The binder covers an exposed strand edge on the bacterial ribosomal RNA large subunit methyltransferase H, along with the neighboring strands and the helices on either side. This surface offers backbone groups for hydrogen bonding, some acidic side chains, and many arginines and lysines.

Target sequence: MRMQLLMIGKTRRPEMRAIIDDYVNRIRRSCAIEILEVRDAEAALKKLEANRAATAILLDADGRSFDSNAFAKWLGELRDRGTRQVIFICGNADGFPESLRERVSQRISLSAMTLSHELVRAVLAEQIYRAFAILSGSPYPK

Starting design, an 89-residue minibinder: GREEKIAEVLKKYAGVTADFGKNGAIKTLYADAEYQTEEQKKNYQLFLEIFEEVYNEAIENGEEFTDEVQADLNYKVVERLEKEVKARQ

A model of the two together, with the target as the first chain:
Amino acid sequence: MRMQLLMIGKTRRPEMRAIIDDYVNRIRRSCAIEILEVRDAEAALKKLEANRAATAILLDADGRSFDSNAFAKWLGELRDRGTRQVIFICGNADGFPESLRERVSQRISLSAMTLSHELVRAVLAEQIYRAFAILSGSPYPK
Amino acid sequence: GREEKIAEVLKKYAGVTADFGKNGAIKTLYADAEYQTEEQKKNYQLFLEIFEEVYNEAIENGEEFTDEVQADLNYKVVERLEKEVKARQ
Repeated sequence: MRMQLLMIGKTRRPEMRAIIDDYVNRIRRSCAIEILEVRDAEAALKKLEANRAATAILLDADGRSFDSNAFAKWLGELRDRGTRQVIFICGNADGFPESLRERVSQRISLSAMTLSHELVRAVLAEQIYRAFAILSGSPYPK
Repeated sequence: GREEKIAEVLKKYAGVTADFGKNGAIKTLYADAEYQTEEQKKNYQLFLEIFEEVYNEAIENGEEFTDEVQADLNYKVVERLEKEVKARQ
């Protein structure tokens, strides 16, 4: 299984970029993962059309909610059923247009509280790293 | 160096620009769909497949993923991508 973080728009805060990069590098010890930044939602749609076999998921406030153990279990189930690629789609400050929301039916929420889009990206990376630690039975490094 | 080669191959064959960490570790790829040809889109998918194979082998072998090791793995990925693309021509 491989993963992609498909980011609509640039992560502008250097502190957030540093946190995201650090967690992504740690995840690479367990799973091939990469960050792809695209300019806008139209570019994201074109990437999804070029890769219809991937499991695509929106990070959306009205999506399915998880605690960390449930998220790890869900990610482990995707891996165990032979999913080749998972794409997490991270929006910009304006959210997602209807065209993208209509194309991607799976949606998850990382918090009931409103989070800035750059903080959502960092929380996603941390939770993916934590999920692999849970699945391997290893202690989560602080 | 490795960063220059990695960037050259990814831009030429896959139509993506790489943002690097220390010693050629790839942090972020940038793609503008308006500038990718259909061949570059196919080569980008081939890059992802090779990336997965190379990194899974390193994981299975118990490699420590320092920036230097990742730079070496990324160089191996793009070297193999370039060879496979040229072999198909």

The binder's second strand pairs with the target strand at Ile35 and Glu37, while its second helix lies across the adjoining surface. All structures here are computed, as is every verdict on whether binding improves, declines or holds steady; none is measured. Each candidate is made from the working design, meaning the best so far, and compared with it.

## Candidate 1: L29K

Binder Leu29, in the second strand, makes backbone hydrogen bonds with target Ile35 and Glu37. With lysine here, the design is predicted to bind worse, and its placement on the target is uncertain. Lysine has the same backbone groups, so the trouble may be a charged side chain where the strands meet.

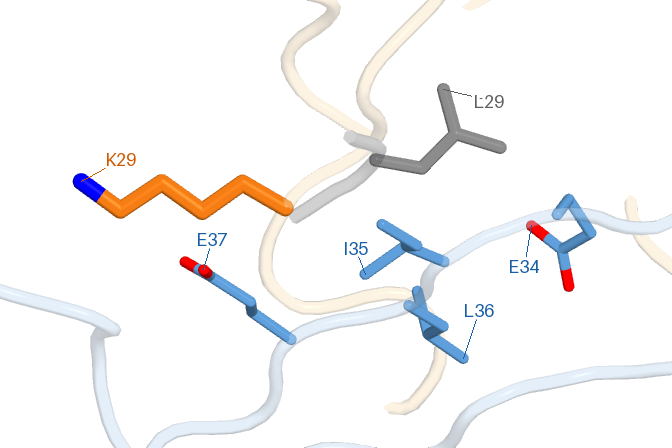
L29K laid onto the earlier design's pose, with the old side chain gray, the new one orange, and target Glu34, Ile35, Leu36 and Glu37 blue. Dashes in these pictures mark polar contacts in a single prediction; the description keeps to bonds found in a majority of the models.

## Candidate 2: F65L

Phe65, in the loop after the binder's second helix, rests against target Arg29. The leucine version is expected to be a weaker binder. No reliable complex emerges, though leucine's branched shape may fit less well against the arginine.

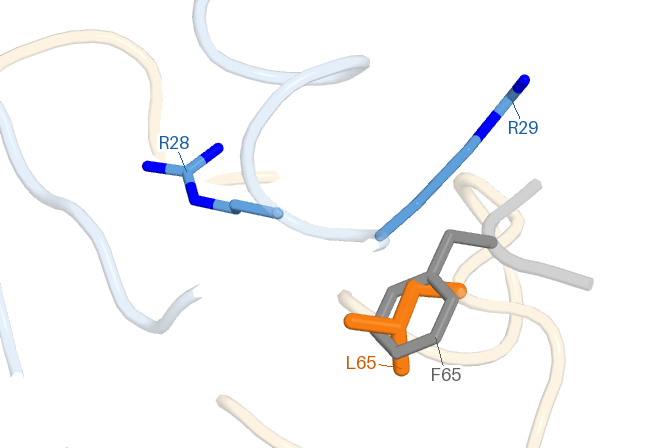
F65L beside target Arg28 and Arg29.

## Candidate 3: A31G

Binder Ala31 continues the strand pairing through a backbone hydrogen bond with target Glu37. Glycine is predicted to make binding worse. The model cannot place this variant with confidence, but glycine's flexibility plausibly loosens the end of the strand.

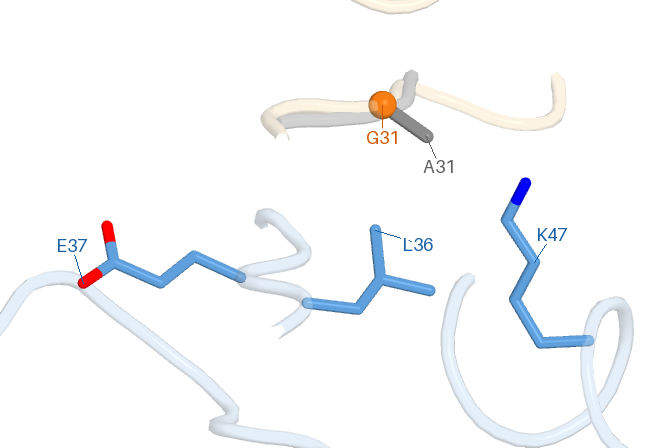
A31G with target Leu36, Glu37 and Lys47.

## Candidate 4: F51L/I59K

Both replacements fall in the binder's second helix, where Phe51 touches target Ala32 and Ile59 lies against target Arg29, Ser30 and Cys31. The pair is predicted to bind worse, with no dependable bound structure. Either change could disturb the helix's nonpolar contacts, and this candidate cannot separate them.

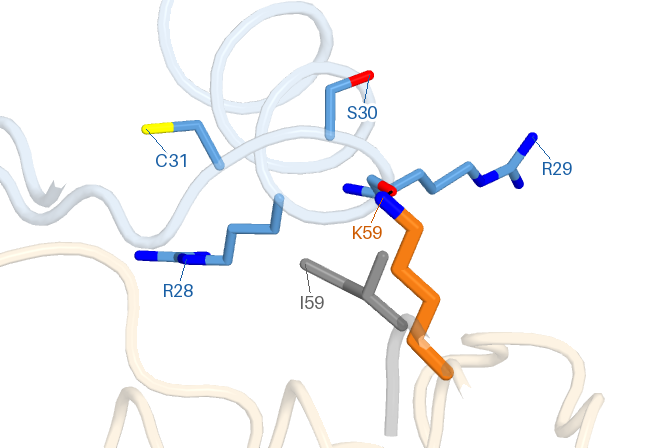
The I59K replacement of this pair, near target Arg28, Arg29, Ser30 and Cys31.

## Candidate 5: I59K

Here binder Ile59, the partner of target Arg29, Ser30 and Cys31, changes alone. A weaker binder is again expected, so lysine is enough to do harm, while the effect of F51L stays unknown. The geometry is uncertain, but a positive charge probably sits poorly beside the target's arginines.

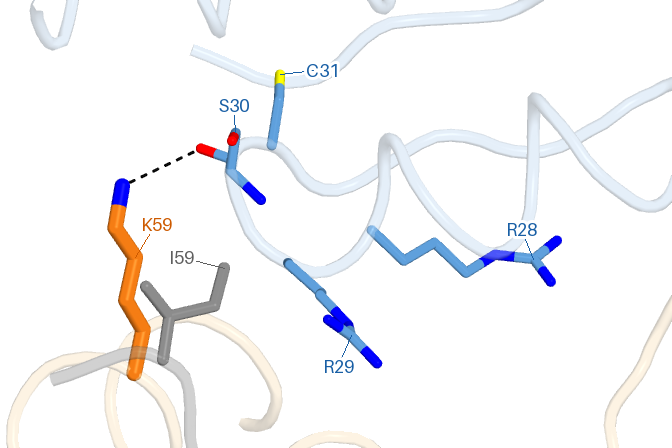
I59K with target Arg28, Arg29, Ser30 and Cys31.

## Candidate 6: L48V

Leu48, in the binder's second helix, leans on target Arg2 and Glu34. The valine variant is predicted to bind worse and has no trustworthy placement. Valine is shorter and less comfortable in a helix, either of which could matter. The starting sequence remains the working design.

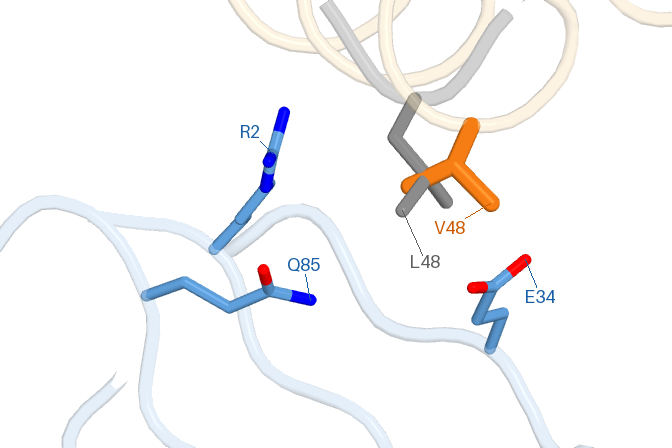
L48V near target Arg2, Glu34 and Gln85.

## Candidate 7: E49D

Glu49, also in the binder's second helix, only grazes target Arg2. With aspartate, the design is predicted to bind better. Asp49 forms salt bridges with target Arg2 and Arg84. Since the charge is unchanged, the shorter side chain probably holds it in a more useful place. E49D enters the working design.

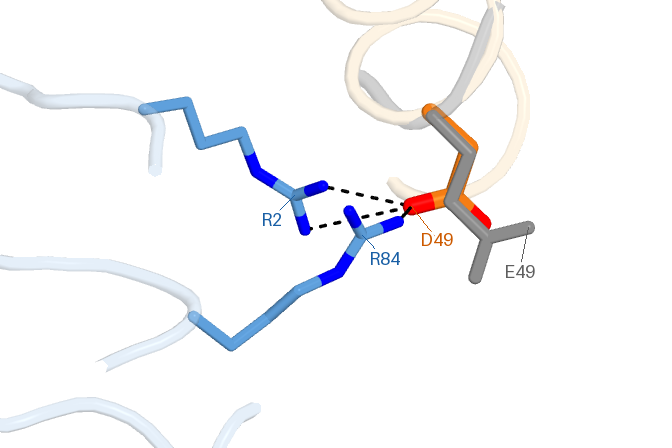
E49D with target Arg2 and Arg84.

## Candidate 8: F47R

Binder Phe47 sits in the second helix without any lasting contact with the target. This candidate is expected to be a much stronger binder. Arg47 makes a salt bridge with target Glu34, and giving that acid a partner likely explains much of the gain. Elsewhere, binder Tyr44 trades its contact with target Leu36 for one with Lys47, and binder Ile59 and Gln70 settle against target Arg28. F47R is carried forward.

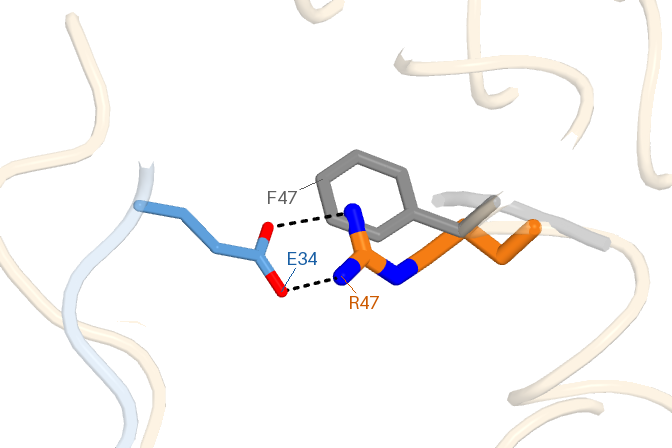
F47R beside target Glu34.

## Candidate 9: Y55F

Tyr55, in the binder's second helix, lies against target Arg28 and Ala32, and phenylalanine removes only its hydroxyl. The variant is predicted to bind far worse, and its bound position is unresolved. The hydroxyl appears to matter, although the known contacts do not explain why.

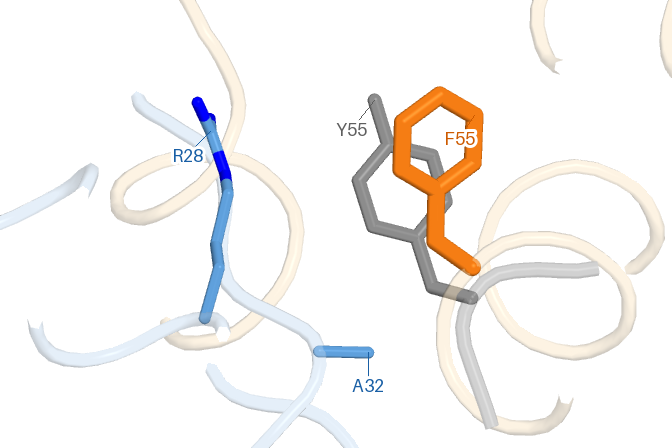
Y55F laid onto the earlier design's pose, with target Arg28 and Ala32.

## Candidate 10: E52Y/N56I

In the binder's second helix, Glu52 forms salt bridges with target Arg2 and Arg84 and a hydrogen bond to the backbone of target Met1. Binder Asn56 just brushes target Met1 and Ala32. Replacing both is expected to give a much weaker binder. No convincing complex results. Losing the acid is a plausible cause, but N56I may contribute.

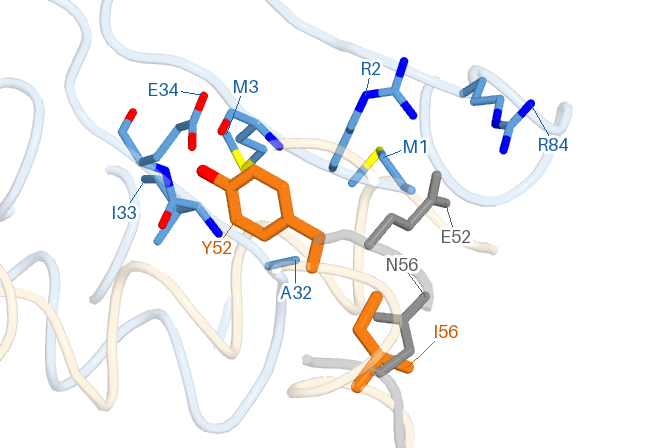
E52Y/N56I laid onto the earlier design's pose, with target Met1, Arg2, Met3, Ala32, Ile33, Glu34 and Arg84.

## Candidate 11: T28F/L29W

These neighbors in the binder's second strand both meet target Ile35 and Glu37, Thr28 by packing and Leu29 through its backbone. The candidate is predicted to bind far worse. Yet the strand pairing survives, Phe28 also reaches target Arg17 and Ile20, and Trp29 covers target Glu34, Ile35 and Leu36.

Other contacts shift, with binder Tyr44 moving from target Lys47 to Leu36 and binder Gln70 no longer packing against target Arg28. The bulky rings may strain the overall fit, though neither can be blamed alone.

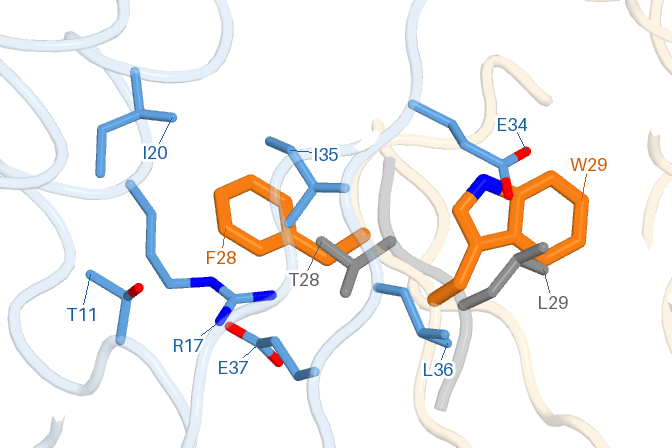
T28F/L29W among target Arg17, Ile20, Glu34, Ile35, Leu36 and Glu37.

## Candidate 12: D19E/L48Y

Asp19, in the binder's first strand, has a salt bridge with target Arg17, and binder Leu48 touches target Arg2. The prediction is for much worse binding. Glu19 keeps the bridge, while Tyr48 contacts target Arg2, Glu34 and Gln85 and hydrogen bonds to Gln85 and the Met3 backbone. However, binder Thr28, Ala33 and Phe51 lose touch with target Glu37, Ala43 and Glu34, respectively. Making room for tyrosine may displace them, but D19E cannot be ruled out.

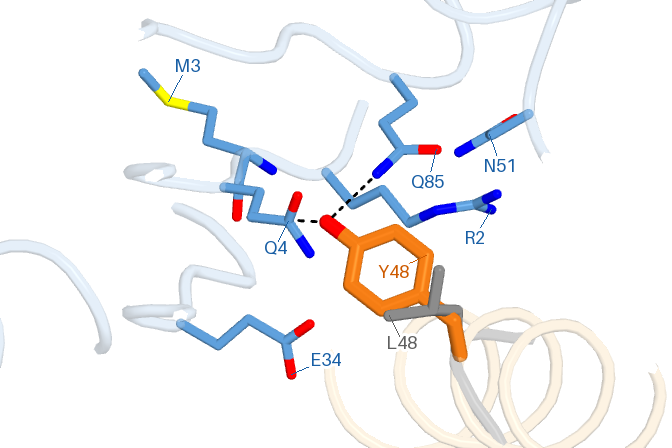
L48Y with target Arg2, Met3, Gln4, Glu34, Asn51 and Gln85.

## Candidate 13: K41E/F65P

Binder Lys41, early in the second helix, has no persistent target partner, while binder Phe65 lies against target Arg28 and Arg29. Together the replacements are expected to make a stronger binder. Glu41 forms a salt bridge with target Lys47 and touches Ala50. Pro65 keeps the arginine contacts and adds target Asn25. A complementary charge and a stiffer loop could each help, and both replacements join the working design with their shares unknown.

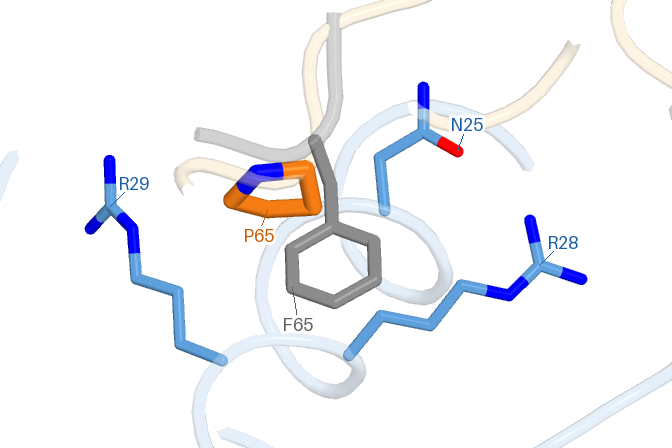
F65P beside target Asn25, Arg28 and Arg29.

## Candidate 14: K5F/I26S

Lys5, in the binder's first helix, makes no sustained target contact, and Ile26, in its second strand, only skims target Arg28. This pair is predicted to bind far worse and cannot be placed reliably. Direct contacts offer little explanation, so one or both changes may unsettle the binder's own fold.

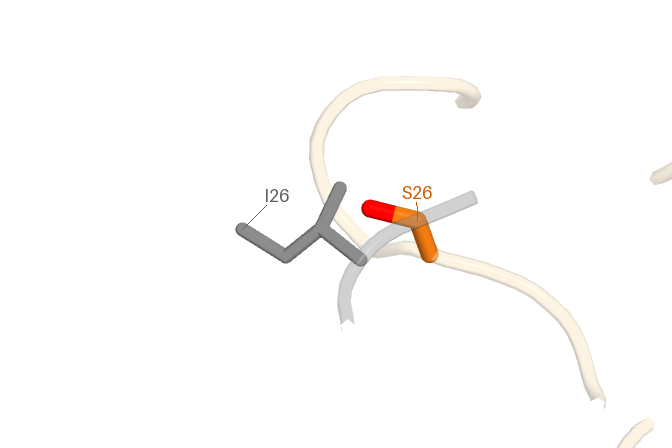
I26S, with no target residue close enough to be drawn.

## Candidate 15: Y30W

Tyr30, in the binder's second strand, rests on target Glu37 and Val38. Tryptophan leaves predicted binding about the same. The larger ring keeps those contacts and extends to target Lys10 and Arg39, which suggests there is room here but little to gain from filling it. The working design keeps tyrosine.

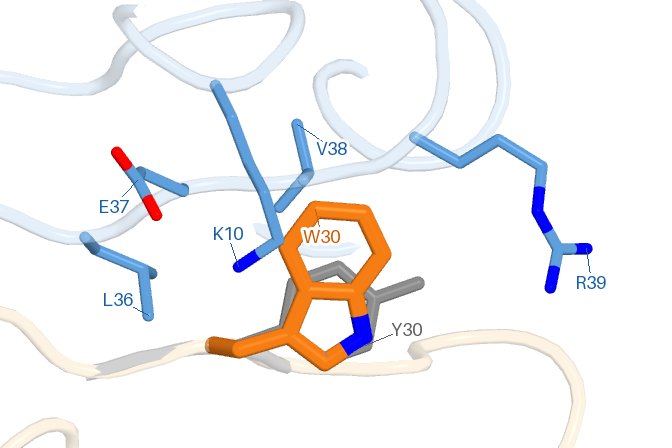
Y30W with target Lys10, Leu36, Glu37, Val38 and Arg39.

## Candidate 16: L29E/A33L

Binder Leu29 pairs with the backbone of target Ile35 and Glu37, and Ala33, in the following binder loop, touches target Ala43 and Lys46. The result is expected to be a weaker binder. Those contacts persist, but Glu29 now sits close to the like charge of target Glu34, and binder Pro65 loses touch with target Asn25. Repulsion may contribute, though A33L is not tested separately. Since lysine also fares poorly, position 29 may disfavor either charge.

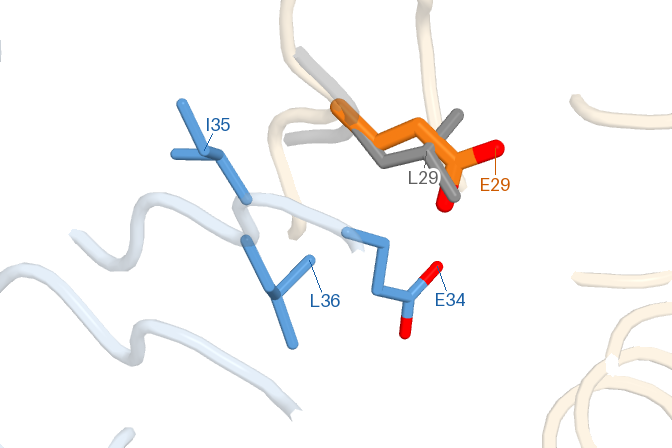
L29E near target Glu34, Ile35 and Leu36.

## Candidate 17: E34M

The binder's own Glu34, a loop residue, forms a salt bridge with target Arg39. With methionine, the design is predicted to bind about as well. Met34 touches target Glu42 instead, and binder Ala33 gains a backbone hydrogen bond to target Lys46, perhaps offsetting the lost bridge. The replacement is not kept.

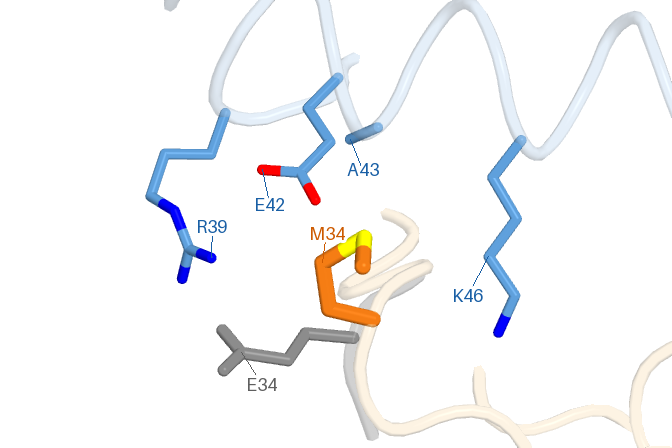
Binder E34M with target Arg39, Glu42, Ala43 and Lys46.

## Candidate 18: D67E

Asp67, in the binder's third helix, makes only glancing contact with target Asn25. Predicted binding is essentially unchanged. Glu67 finds no lasting partner, and binder Tyr30 and Pro65 slip away from target Val38 and Asn25, respectively. The position seems peripheral, and aspartate stays.

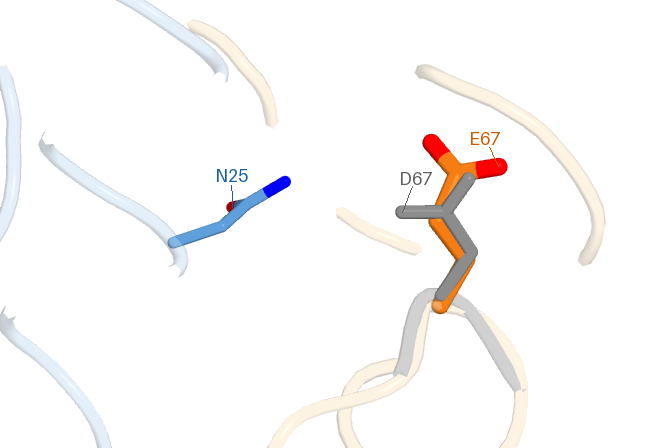
D67E near target Asn25.

## Candidate 19: Q45N

Gln45, in the binder's second helix, lies against target Asn51. The asparagine variant is expected to be a comparable binder. Asn45 hydrogen bonds to the backbone of target Ala50, while binder Glu41 loses its salt bridge with target Lys47, possibly an even trade. The working design stays as it is.

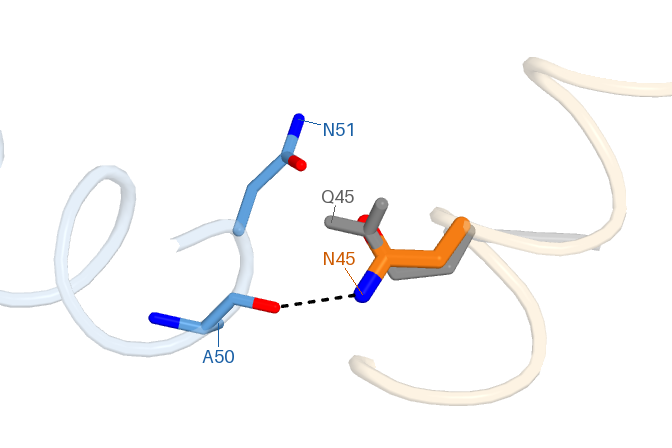
Q45N beside target Ala50 and Asn51.

## The resulting design

The best design overall is candidate 13, which carries K41E/F47R/E49D/F65P and is predicted to bind far better than the start.

Its sequence: GREEKIAEVLKKYAGVTADFGKNGAIKTLYADAEYQTEEQEKNYQLRLDIFEEVYNEAIENGEEPTDEVQADLNYKVVERLEKEVKARQ

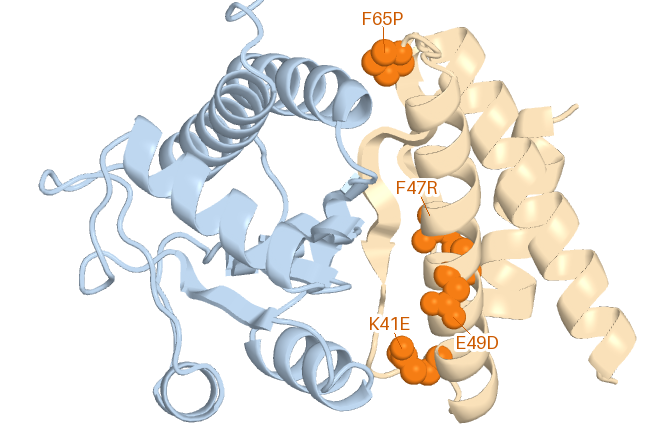
The whole final complex, with the target pale blue, the binder pale orange, and the side chains that differ from the start as orange spheres.

## What this target wants from a binder

The predictions favor a binder strand paired with the backbone of target Ile35 and Glu37, with leucine at binder position 29 and alanine rather than glycine at 31. Alongside it, they favor a helix whose charges complement the target's. Arginine at 47, facing target Glu34, brings the largest predicted gain, and aspartate at 49 joins glutamate at 52 in engaging target Arg2 and Arg84. Glutamate at 41, near target Lys47, and proline at 65, against target Asn25, Arg28 and Arg29, are favored as a pair.

For packing, the models prefer binder Leu48 against target Arg2, and binder Tyr55, hydroxyl included, and Ile59 against the target stretch from Arg28 to Ala32. They tolerate the replacements tried at binder positions 30, 34, 45 and 67. They argue against a charge at 29, lysine at 59, valine at 48 and leucine at 65, and against the combinations that remove Ile26 or Glu52 or put large rings at 28, 29 or 48. Those rings touch more of the target, yet the designs carrying them are predicted to bind far worse.